The target is primosomal replication protein N from Alcaligenaceae.

Target sequence: MNKVHLTAQVVECKPLRYTPAGIPVLELALAHESELIEGGRPRRVEMLVNAVVVGDLAGRLEREALGRSIRIEGFLAPTRKGSSRLRLHIQQAAIAREGDEGGPAGQPQV

Starting nanobody, numbered sequentially along the chain: EVQLLESGGGEVQPGGSLRLSCAASGFRLKLAMMSWYRQAPGKQREWVSTIRYFDETEYAESVKGRFTISRDNAKNTLYLQMSSLRAEDTAVYYCATARVRRKVPPHEIPMDYWGQGTLVTVKP

Here is the predicted structure of the unmutated complex.
Amino acid sequence: MNKVHLTAQVVECKPLRYTPAGIPVLELALAHESELIEGGRPRRVEMLVNAVVVGDLAGRLEREALGRSIRIEGFLAPTRKGSSRLRLHIQQAAIAREGDEGGPAGQPQV
Amino acid sequence: EVQLLESGGGEVQPGGSLRLSCAASGFRLKLAMMSWYRQAPGKQREWVSTIRYFDETEYAESVKGRFTISRDNAKNTLYLQMSSLRAEDTAVYYCATARVRRKVPPHEIPMDYWGQGTLVTVKP
């Protein structure tokens, strides 16, 4: 099983690019902040996540996701064969509507 | 509240070096894009350098090879290491941040917050 669920804000979208077969590819930077219980104690998690999405979802996210919180389902893979650096491959995403804070961990407005 | 406080400016001879610091508060610097700008007397403010998410760096052509942008996330502090300084580097230097980016080149990104600046004077 290689499955990740994450809620994060899209803080950067790189320009949409295409495979030789014409399939859209979007690289994203995601910012995640949450508080979790680990070993019975609260822990604050603050991280940037390098992400990629392929196919029709890439086009939709490129148009709509920047600055928004998204709920993600995907998997982890190395950035290249043999690398210890990981990338989140987004398979499904739900974009929060403007002003919609119904998710389990809404981002604070700055 | 978001605050940015620059320091480390001063007078230096041509060819000299300075390290500027920008102490950030009210946000986690590691989750933000950070830039340096400068404004010489009588000129428009110009972009100098940006450190992006995942520590990708970019520089204005006029400073490449002489300036290095970096950050210390544990201290929540941005740095600009300046070397081989020239008279044309004399300016007030500002740090700035943007939380979310539009799809534009780094020098065109609108900054959300600015520091008050620190003066660097390179003697003629």
């Amino acid at each position: 099983m290689n499955k990740v669920h994450l809620t994060a804000q899209v803080v950067e979208c790189k320009p949409l690019r295409y495979t030789p077969a014409g399939i859209p590819v979007l690289e994203l930077a995601l910012a995640h902040e949450s508080e979790l219980i680990e070993g019975g104690r609260p822990r604050r998690v603050e991280m940037l996540v390098n992400a990629v999405v392929v196919g029709d979802l890439a086009g939709r996210l490129e148009r709509e996701a920047l600055g928004r919180s998204i709920r993600i389902e995907g998997f982890l893979a190395p950035t290249r064969k043999g690398s210890s650096r990981l990338r989140l491959h987004i398979q499904q995403a739900a974009i929060a509507r403007e002003g919609d804070e119904g998710g389990p961990a809404g981002q604070p407005q700055v | 509240e978001v605050q940015l406080l620059e320091s480390g400016g001063g007078e230096v001879q041509p060819g000299g070096s300075l390290r500027l610091s920008c102490a950030a508060s009210g946000f986690r610097l590691k989750l933000a894009m950070m830039s340096w700008y400068r404004q010489a007397p009588g000129k428009q403010r110009e972009w100098v350098s940006t450190i992006r998410y995942f520590d990708e760096t970019e520089y204005a052509e006029s400073v490449k090879g002489r300036f290095t942008i970096s950050r210390d996330n544990a201290k929540n502090t941005l740095y600009l290491q300046m070397s081989s300084l020239r008279a044309e580097d004399t300016a007030v230097y500002y740090c700035a941040t943007a939380r979310v980016r539009r799809k534009v080149p780094p020098h065109e990104i609108p900054m959300d917050y600015w520091g008050q600046g620190t003066l660097v004077t390179v003697k003629p």

All structures here are computed rather than measured, as is every verdict on whether an edit helps, harms or preserves binding.

## Val100Ala

What happens when Val100Ala shortens a side chain in the nanobody's CDR3? The starting design, our first reference, cannot be placed reliably on the target, so the valine's contacts are unknown.

Prediction: The variant is far more likely to bind and becomes the reference. Ala100 sits against target Val11 and Leu66, where a methyl group probably fits better than a branched side chain.

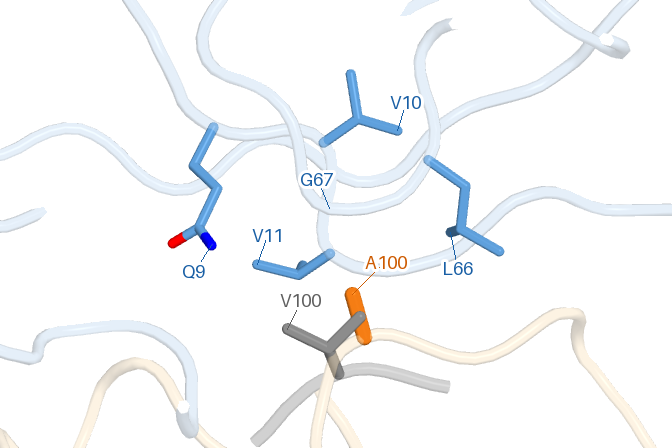
Val100Ala near target Val11 and Leu66, with the old side chain gray, the new one orange and target residues blue. In every panel, a dashed line is a polar contact in that particular model; the discussion ignores those that don't recur across predictions.

## Lys103Tyr

In CDR3, Lys103 lies against target Glu12 and the like-charged Lys14, and forms a backbone hydrogen bond with Cys13. What does Lys103Tyr do?

Prediction: The effect is about neutral, and the reference stays. Tyrosine keeps the same contacts. Any relief from charge repulsion may be offset by lost attraction to Glu12.

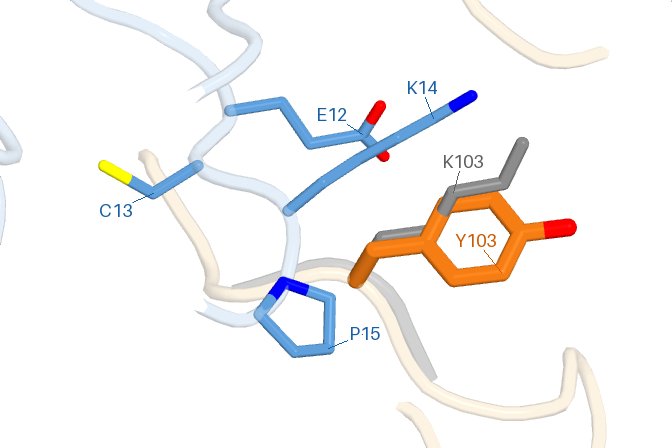
Lys103Tyr beside target Glu12, Cys13 and Lys14.

## Phe27Ile and Phe54His

Phe27 in CDR1 touches target Pro104, while Phe54 in CDR2 covers target Ala29, Leu48, Val49 and Asn50. How do Phe27Ile and Phe54His fare together?

Prediction: The variant comes out far behind, with no reliable placement. Polar histidine may suit that largely hydrophobic patch poorly, though either edit could be responsible.

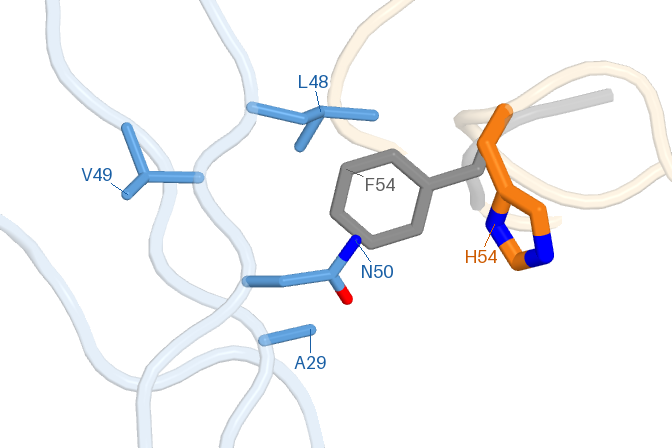
Phe54His, overlaid on the reference pose, with target Ala29, Leu48, Val49 and Asn50.

## Lys30Arg and Tyr113Ser

Lys30 in CDR1 rests on target Glu46 and hydrogen-bonds to its backbone, and Tyr113 in CDR3 meets target Gly103 and Pro104. What follows from Lys30Arg with Tyr113Ser?

Prediction: The effect is negative. Arg30 preserves the lysine's contacts, but Ser113 makes no lasting contact, the pose shifts, and binder Leu31 leaves target Gly106. Losing the ring is a plausible cause, though it is not tested alone.

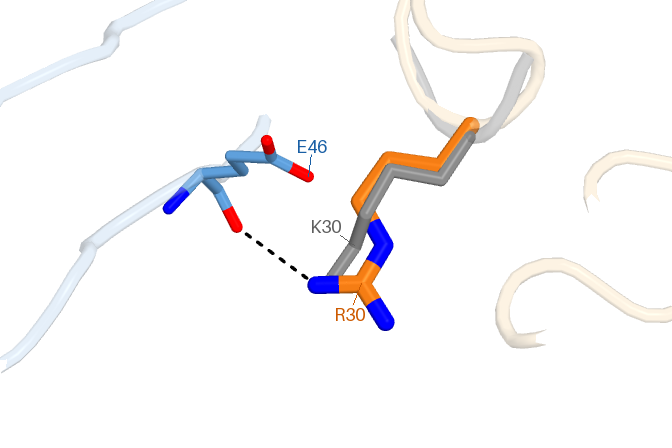
Lys30Arg next to target Glu46.

## Gly26Tyr and Thr97Arg

Gly26 in CDR1 grazes target Gln107, and Thr97 in CDR3 rests against target Pro104. What if Gly26Tyr and Thr97Arg enlarge both?

Prediction: The pair is expected to destabilize the complex greatly. Tyr26 finds no steady partner, Arg97 only brushes target Ala105, and binder Leu31 loses target Gly106. The added bulk seems to disturb packing without replacing it.

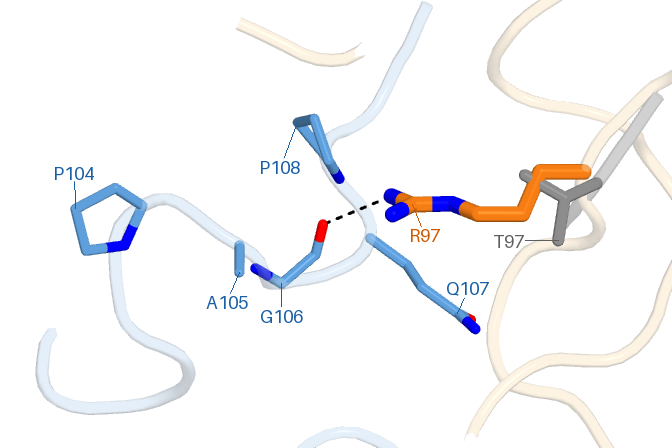
Thr97Arg with target Pro104 through Pro108.

## Arg28Leu and Thr57Ile

Arg28 in CDR1 forms a salt bridge with target Glu46, while Thr57 in CDR2 has no persistent target contact. How does Arg28Leu with Thr57Ile compare?

Prediction: This variant comes out ahead, and both edits enter the reference. Leu28 gives up the salt bridge but still touches Glu46, and adds packing and a backbone hydrogen bond with target Gly106, which binder Leu31 releases. Ile57 stays unengaged, so the contacts point toward position 28 without proving its role.

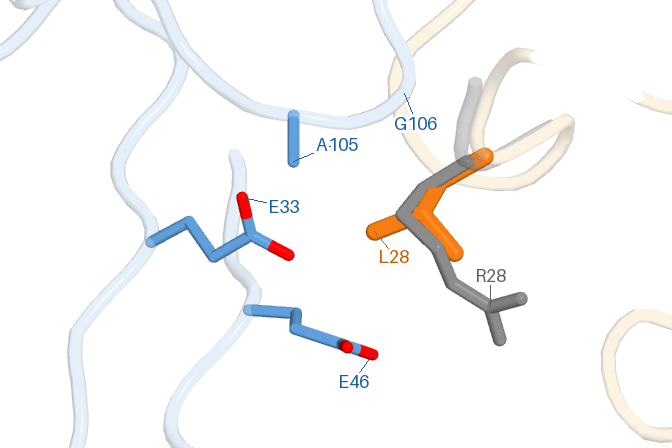
Arg28Leu among target Glu33, Glu46 and Gly106.

## Leu31Phe

Leu31 in CDR1 nestles against target Met47 and Leu48. What does an aromatic ring, through Leu31Phe, do here?

Prediction: Binding becomes much less likely, by the model. Phe31 keeps those partners, reaches target Ala31, Glu46 and Gly106, and makes a backbone hydrogen bond to Gln107. Binder Tyr53 and Tyr113 gain contacts too. These gains leave the result unexplained.

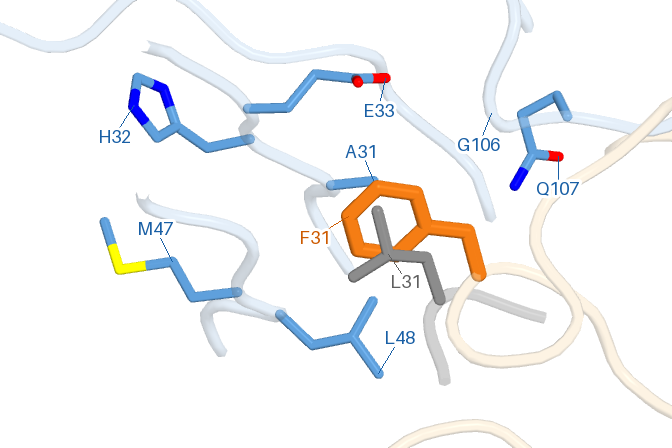
Leu31Phe near target Ala31, Met47, Leu48 and Gly106.

## Phe27Gln and Leu28Gly

Binder Phe27 now lies along target Gly106, Gln107 and Pro108, with Leu28 against Glu46 and Gly106. What comes of Phe27Gln plus Leu28Gly?

Prediction: The effect is strongly negative, and no dependable pose emerges. The edits remove neighboring hydrophobic side chains, and glycine may also loosen CDR1.

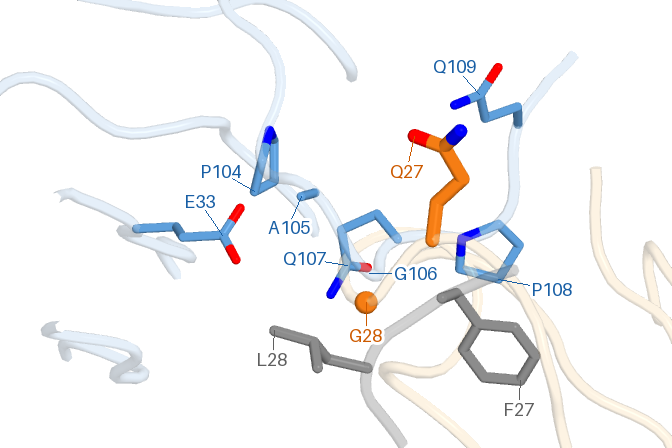
Phe27Gln and Leu28Gly, overlaid on the reference pose, with target Glu33 and Pro104 through Gln109.

## Phe54Arg and Tyr113Ser

Binder Phe54 covers the patch around target Leu48, while Tyr113 now only skims target Pro108. Where do Phe54Arg and Tyr113Ser leave the design?

Prediction: It falls far behind, and its position on the target becomes uncertain. A charge on the hydrophobic patch is probably costly, although Tyr113Ser may contribute.

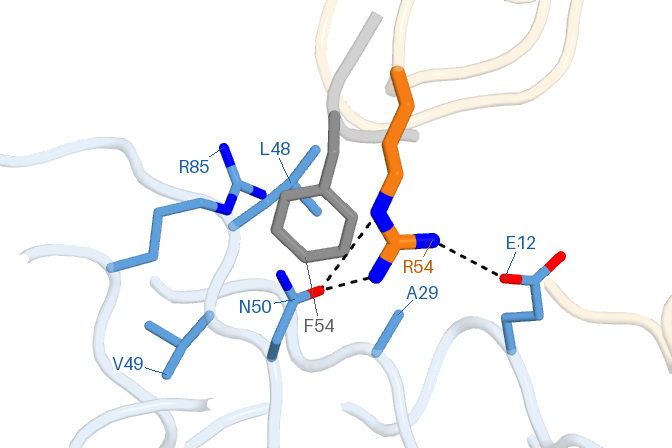
Phe54Arg with target Ala29, Leu48, Val49 and Asn50.

## Lys30Ser and Val104Ala

Binder Lys30 now forms a salt bridge with target Glu46, and Val104 in CDR3 has no regular partner on the target. What happens on trimming them with Lys30Ser and Val104Ala?

Prediction: Binding is about as likely as before, so neither edit is kept. Ser30 lightly touches target Glu46 and Leu48. Binder Arg102 gains target Leu66, while binder Phe27 loses target Gln107. The salt bridge appears dispensable.

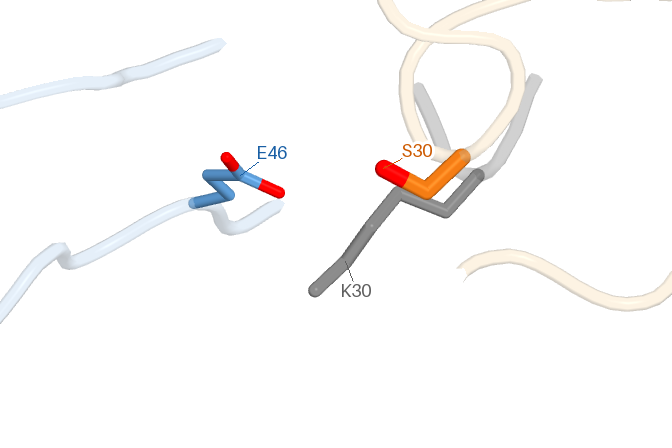
Lys30Ser beside target Glu46.

## Lys103Tyr on the current reference

Binder Lys103 still contacts target Glu12, Cys13 and Lys14. How does Lys103Tyr behave with Leu28 and Ile57 in the nanobody?

Prediction: It again comes out roughly level and is not kept. Tyr103 preserves the packing and backbone bond, and binder Tyr53 picks up target Ala29. Removing the like charge seems insufficient by itself.

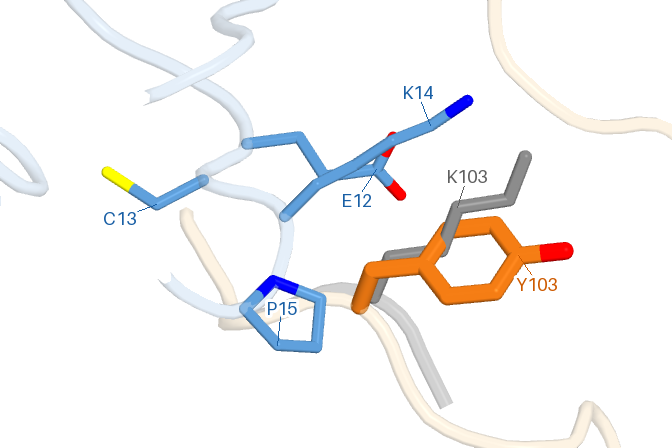
Lys103Tyr with target Glu12 through Pro15.

## Arg101Asn

Arg101 in CDR3 hydrogen-bonds to target Val11, backbone to backbone. What does Arg101Asn change?

Prediction: The edit is expected to destabilize the complex severely, leaving no trustworthy pose. Asparagine could make the same backbone bond, so that contact does not explain the loss.

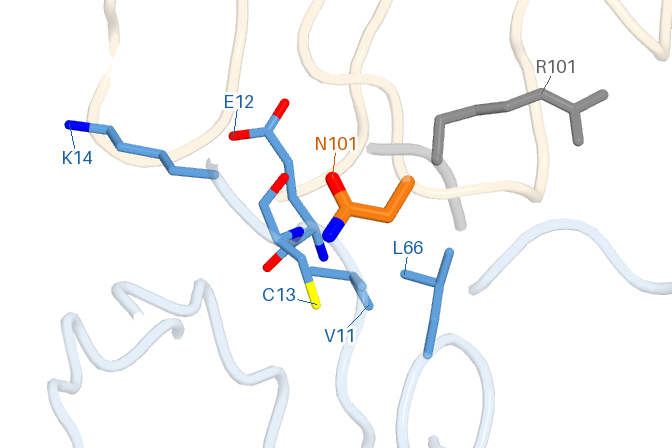
Arg101Asn, overlaid on the reference pose, near target Val11, Glu12 and Cys13.

## Phe54Asn and Arg102Asn

Binder Phe54 sits on the target's Leu48 patch, and Arg102 in CDR3 holds target Glu62 through a salt bridge and a hydrogen bond to its backbone. What about Phe54Asn with Arg102Asn?

Prediction: The variant is far less likely to bind and has no clear placement. Short, neutral asparagine probably replaces neither the ring's surface nor the arginine's reach and charge, but the effects cannot be separated.

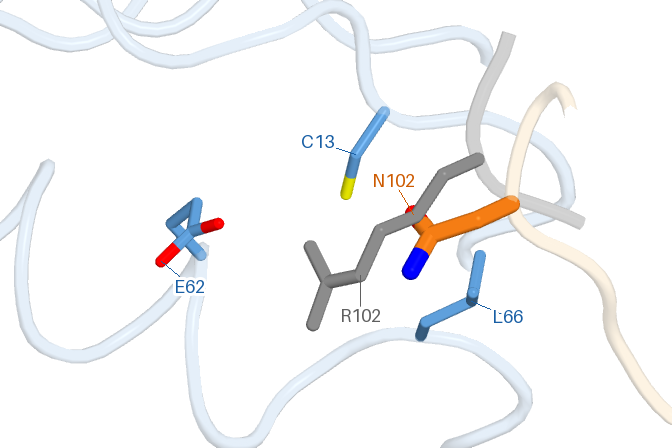
Arg102Asn with target Cys13, Glu62 and Leu66.

## Tyr53Ile and Arg101Ile

Tyr53 in CDR2 touches target Val11, Glu12 and Leu48, and binder Arg101 pairs with the backbone of Val11. How do Tyr53Ile and Arg101Ile perform?

Prediction: The effect is sharply negative, with no settled pose. Isoleucine may fail to span the tyrosine's surface, or its branching may disturb CDR3.

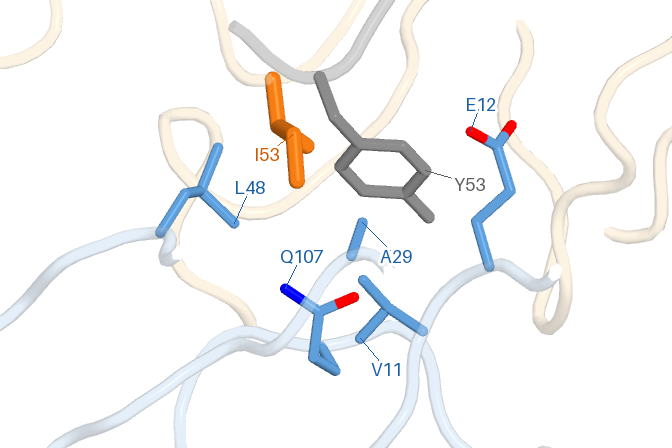
Tyr53Ile, overlaid on the reference pose, near target Val11, Glu12 and Leu48.

## Arg101Asn and Lys103Tyr

Binder Arg101 and Lys103 lie along the target stretch from Val11 to Lys14. What happens when Arg101Asn and Lys103Tyr are combined?

Prediction: The pair is expected to stabilize the complex, and the variant becomes the reference. Asn101 makes backbone hydrogen bonds with target Val11 and Cys13 and also hydrogen-bonds to Glu12. Tyr103 keeps the lysine's packing and backbone bond, and binder Arg102 gains target Leu66.

Alone, Arg101Asn is strongly unfavorable and Lys103Tyr neutral, so the benefit belongs to the combination. Perhaps tyrosine supports a loop shape in which asparagine can form its bonds.

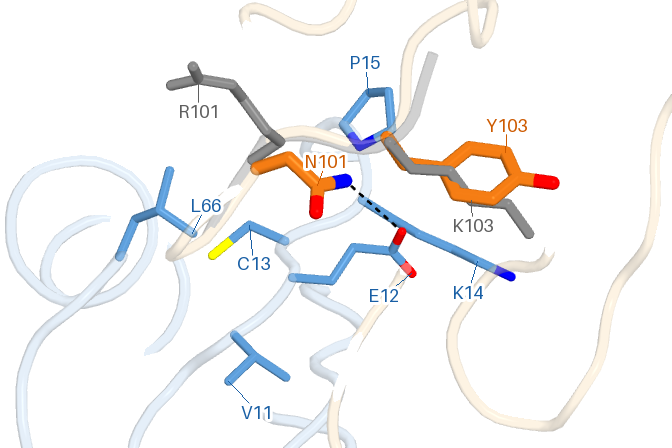
Arg101Asn and Lys103Tyr along target Val11 through Pro15.

## Tyr103Thr

Binder Tyr103 leans on target Glu12 and Lys14 and bonds to the backbone of Cys13. What does Tyr103Thr do?

Prediction: The variant lands far behind and cannot be placed with confidence. Threonine is also uncharged, which suggests that binder Asn101 needs the tyrosine ring nearby, beyond the mere removal of lysine's charge.

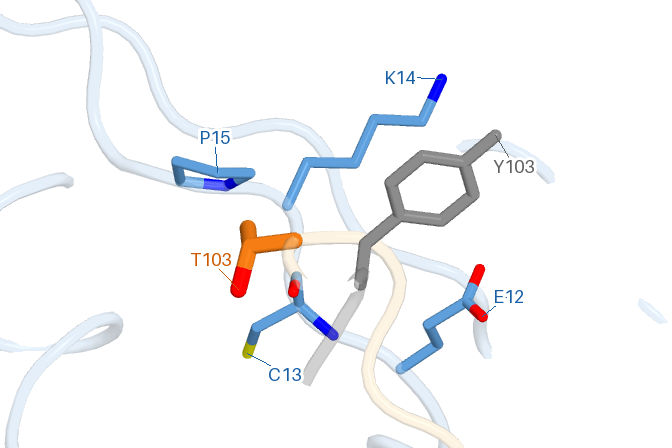
Tyr103Thr, overlaid on the reference pose, beside target Glu12, Cys13 and Lys14.

## Tyr53Glu and Ala100Ile

Binder Tyr53 contacts target Val11, Glu12, Ala29 and Leu48, while binder Ala100 meets target Val11 and Leu66. What results from Tyr53Glu with Ala100Ile?

Prediction: The model finds binding much less likely and gives no firm pose. Glu53 may repel target Glu12, and isoleucine may crowd position 100, as valine seems to.

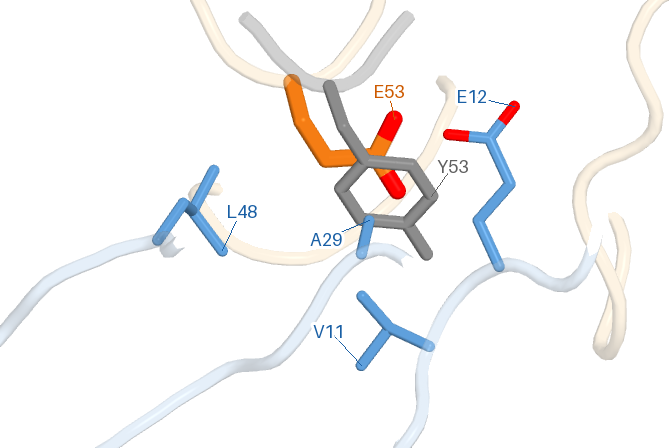
Tyr53Glu with target Val11, Glu12, Ala29 and Leu48.

## Leu31Tyr and Ala100Met

Binder Leu31 touches target Glu46, Met47 and Leu48, and binder Ala100 remains against target Val11 and Leu66. How do Leu31Tyr and Ala100Met compare?

Prediction: The effect is heavily negative, and the pose is unresolved. Either edit could be at fault, since larger residues fare poorly at both positions in other variants.

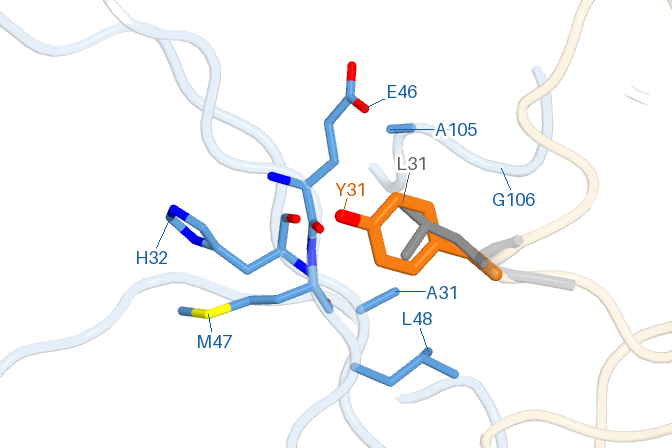
Leu31Tyr, overlaid on the reference pose, near target Glu46, Met47 and Leu48.

## What the target wants

The best design combines Arg28Leu, Thr57Ile, Val100Ala, Arg101Asn and Lys103Tyr. It comes out far ahead of the start in the prediction, with a confidently modelled interface.

Final sequence: EVQLLESGGGEVQPGGSLRLSCAASGFLLKLAMMSWYRQAPGKQREWVSTIRYFDEIEYAESVKGRFTISRDNAKNTLYLQMSSLRAEDTAVYYCATARANRYVPPHEIPMDYWGQGTLVTVKP

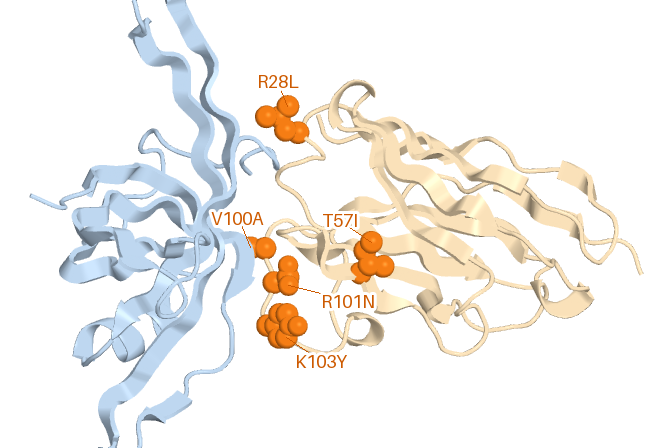
The final complex, with the target pale blue, the binder pale orange and side chains that differ from the start as orange spheres.

The predictions favor a CDR3 whose backbone pairs with target Val11 and Cys13. The clearest preference is for small alanine at binder position 100. Asn101 is favored only together with Tyr103, while Arg102 supplies a long, positive side chain that reaches target Glu62.

In CDR2, they favor keeping aromatic Tyr53 and Phe54 over the surface around target Ala29 and Leu48, although that evidence comes from paired edits. Nearby, binder Arg52 forms an untested salt bridge with target Glu12. In CDR1, the preferred set is hydrophobic Phe27, Leu28 and Leu31, whereas the charge on Lys30 appears optional.

The predictions argue against bulk at binder position 100, rings at 31, and swapping the CDR2 aromatics for charged or more polar residues. Extra contacts alone do not guarantee better predicted binding.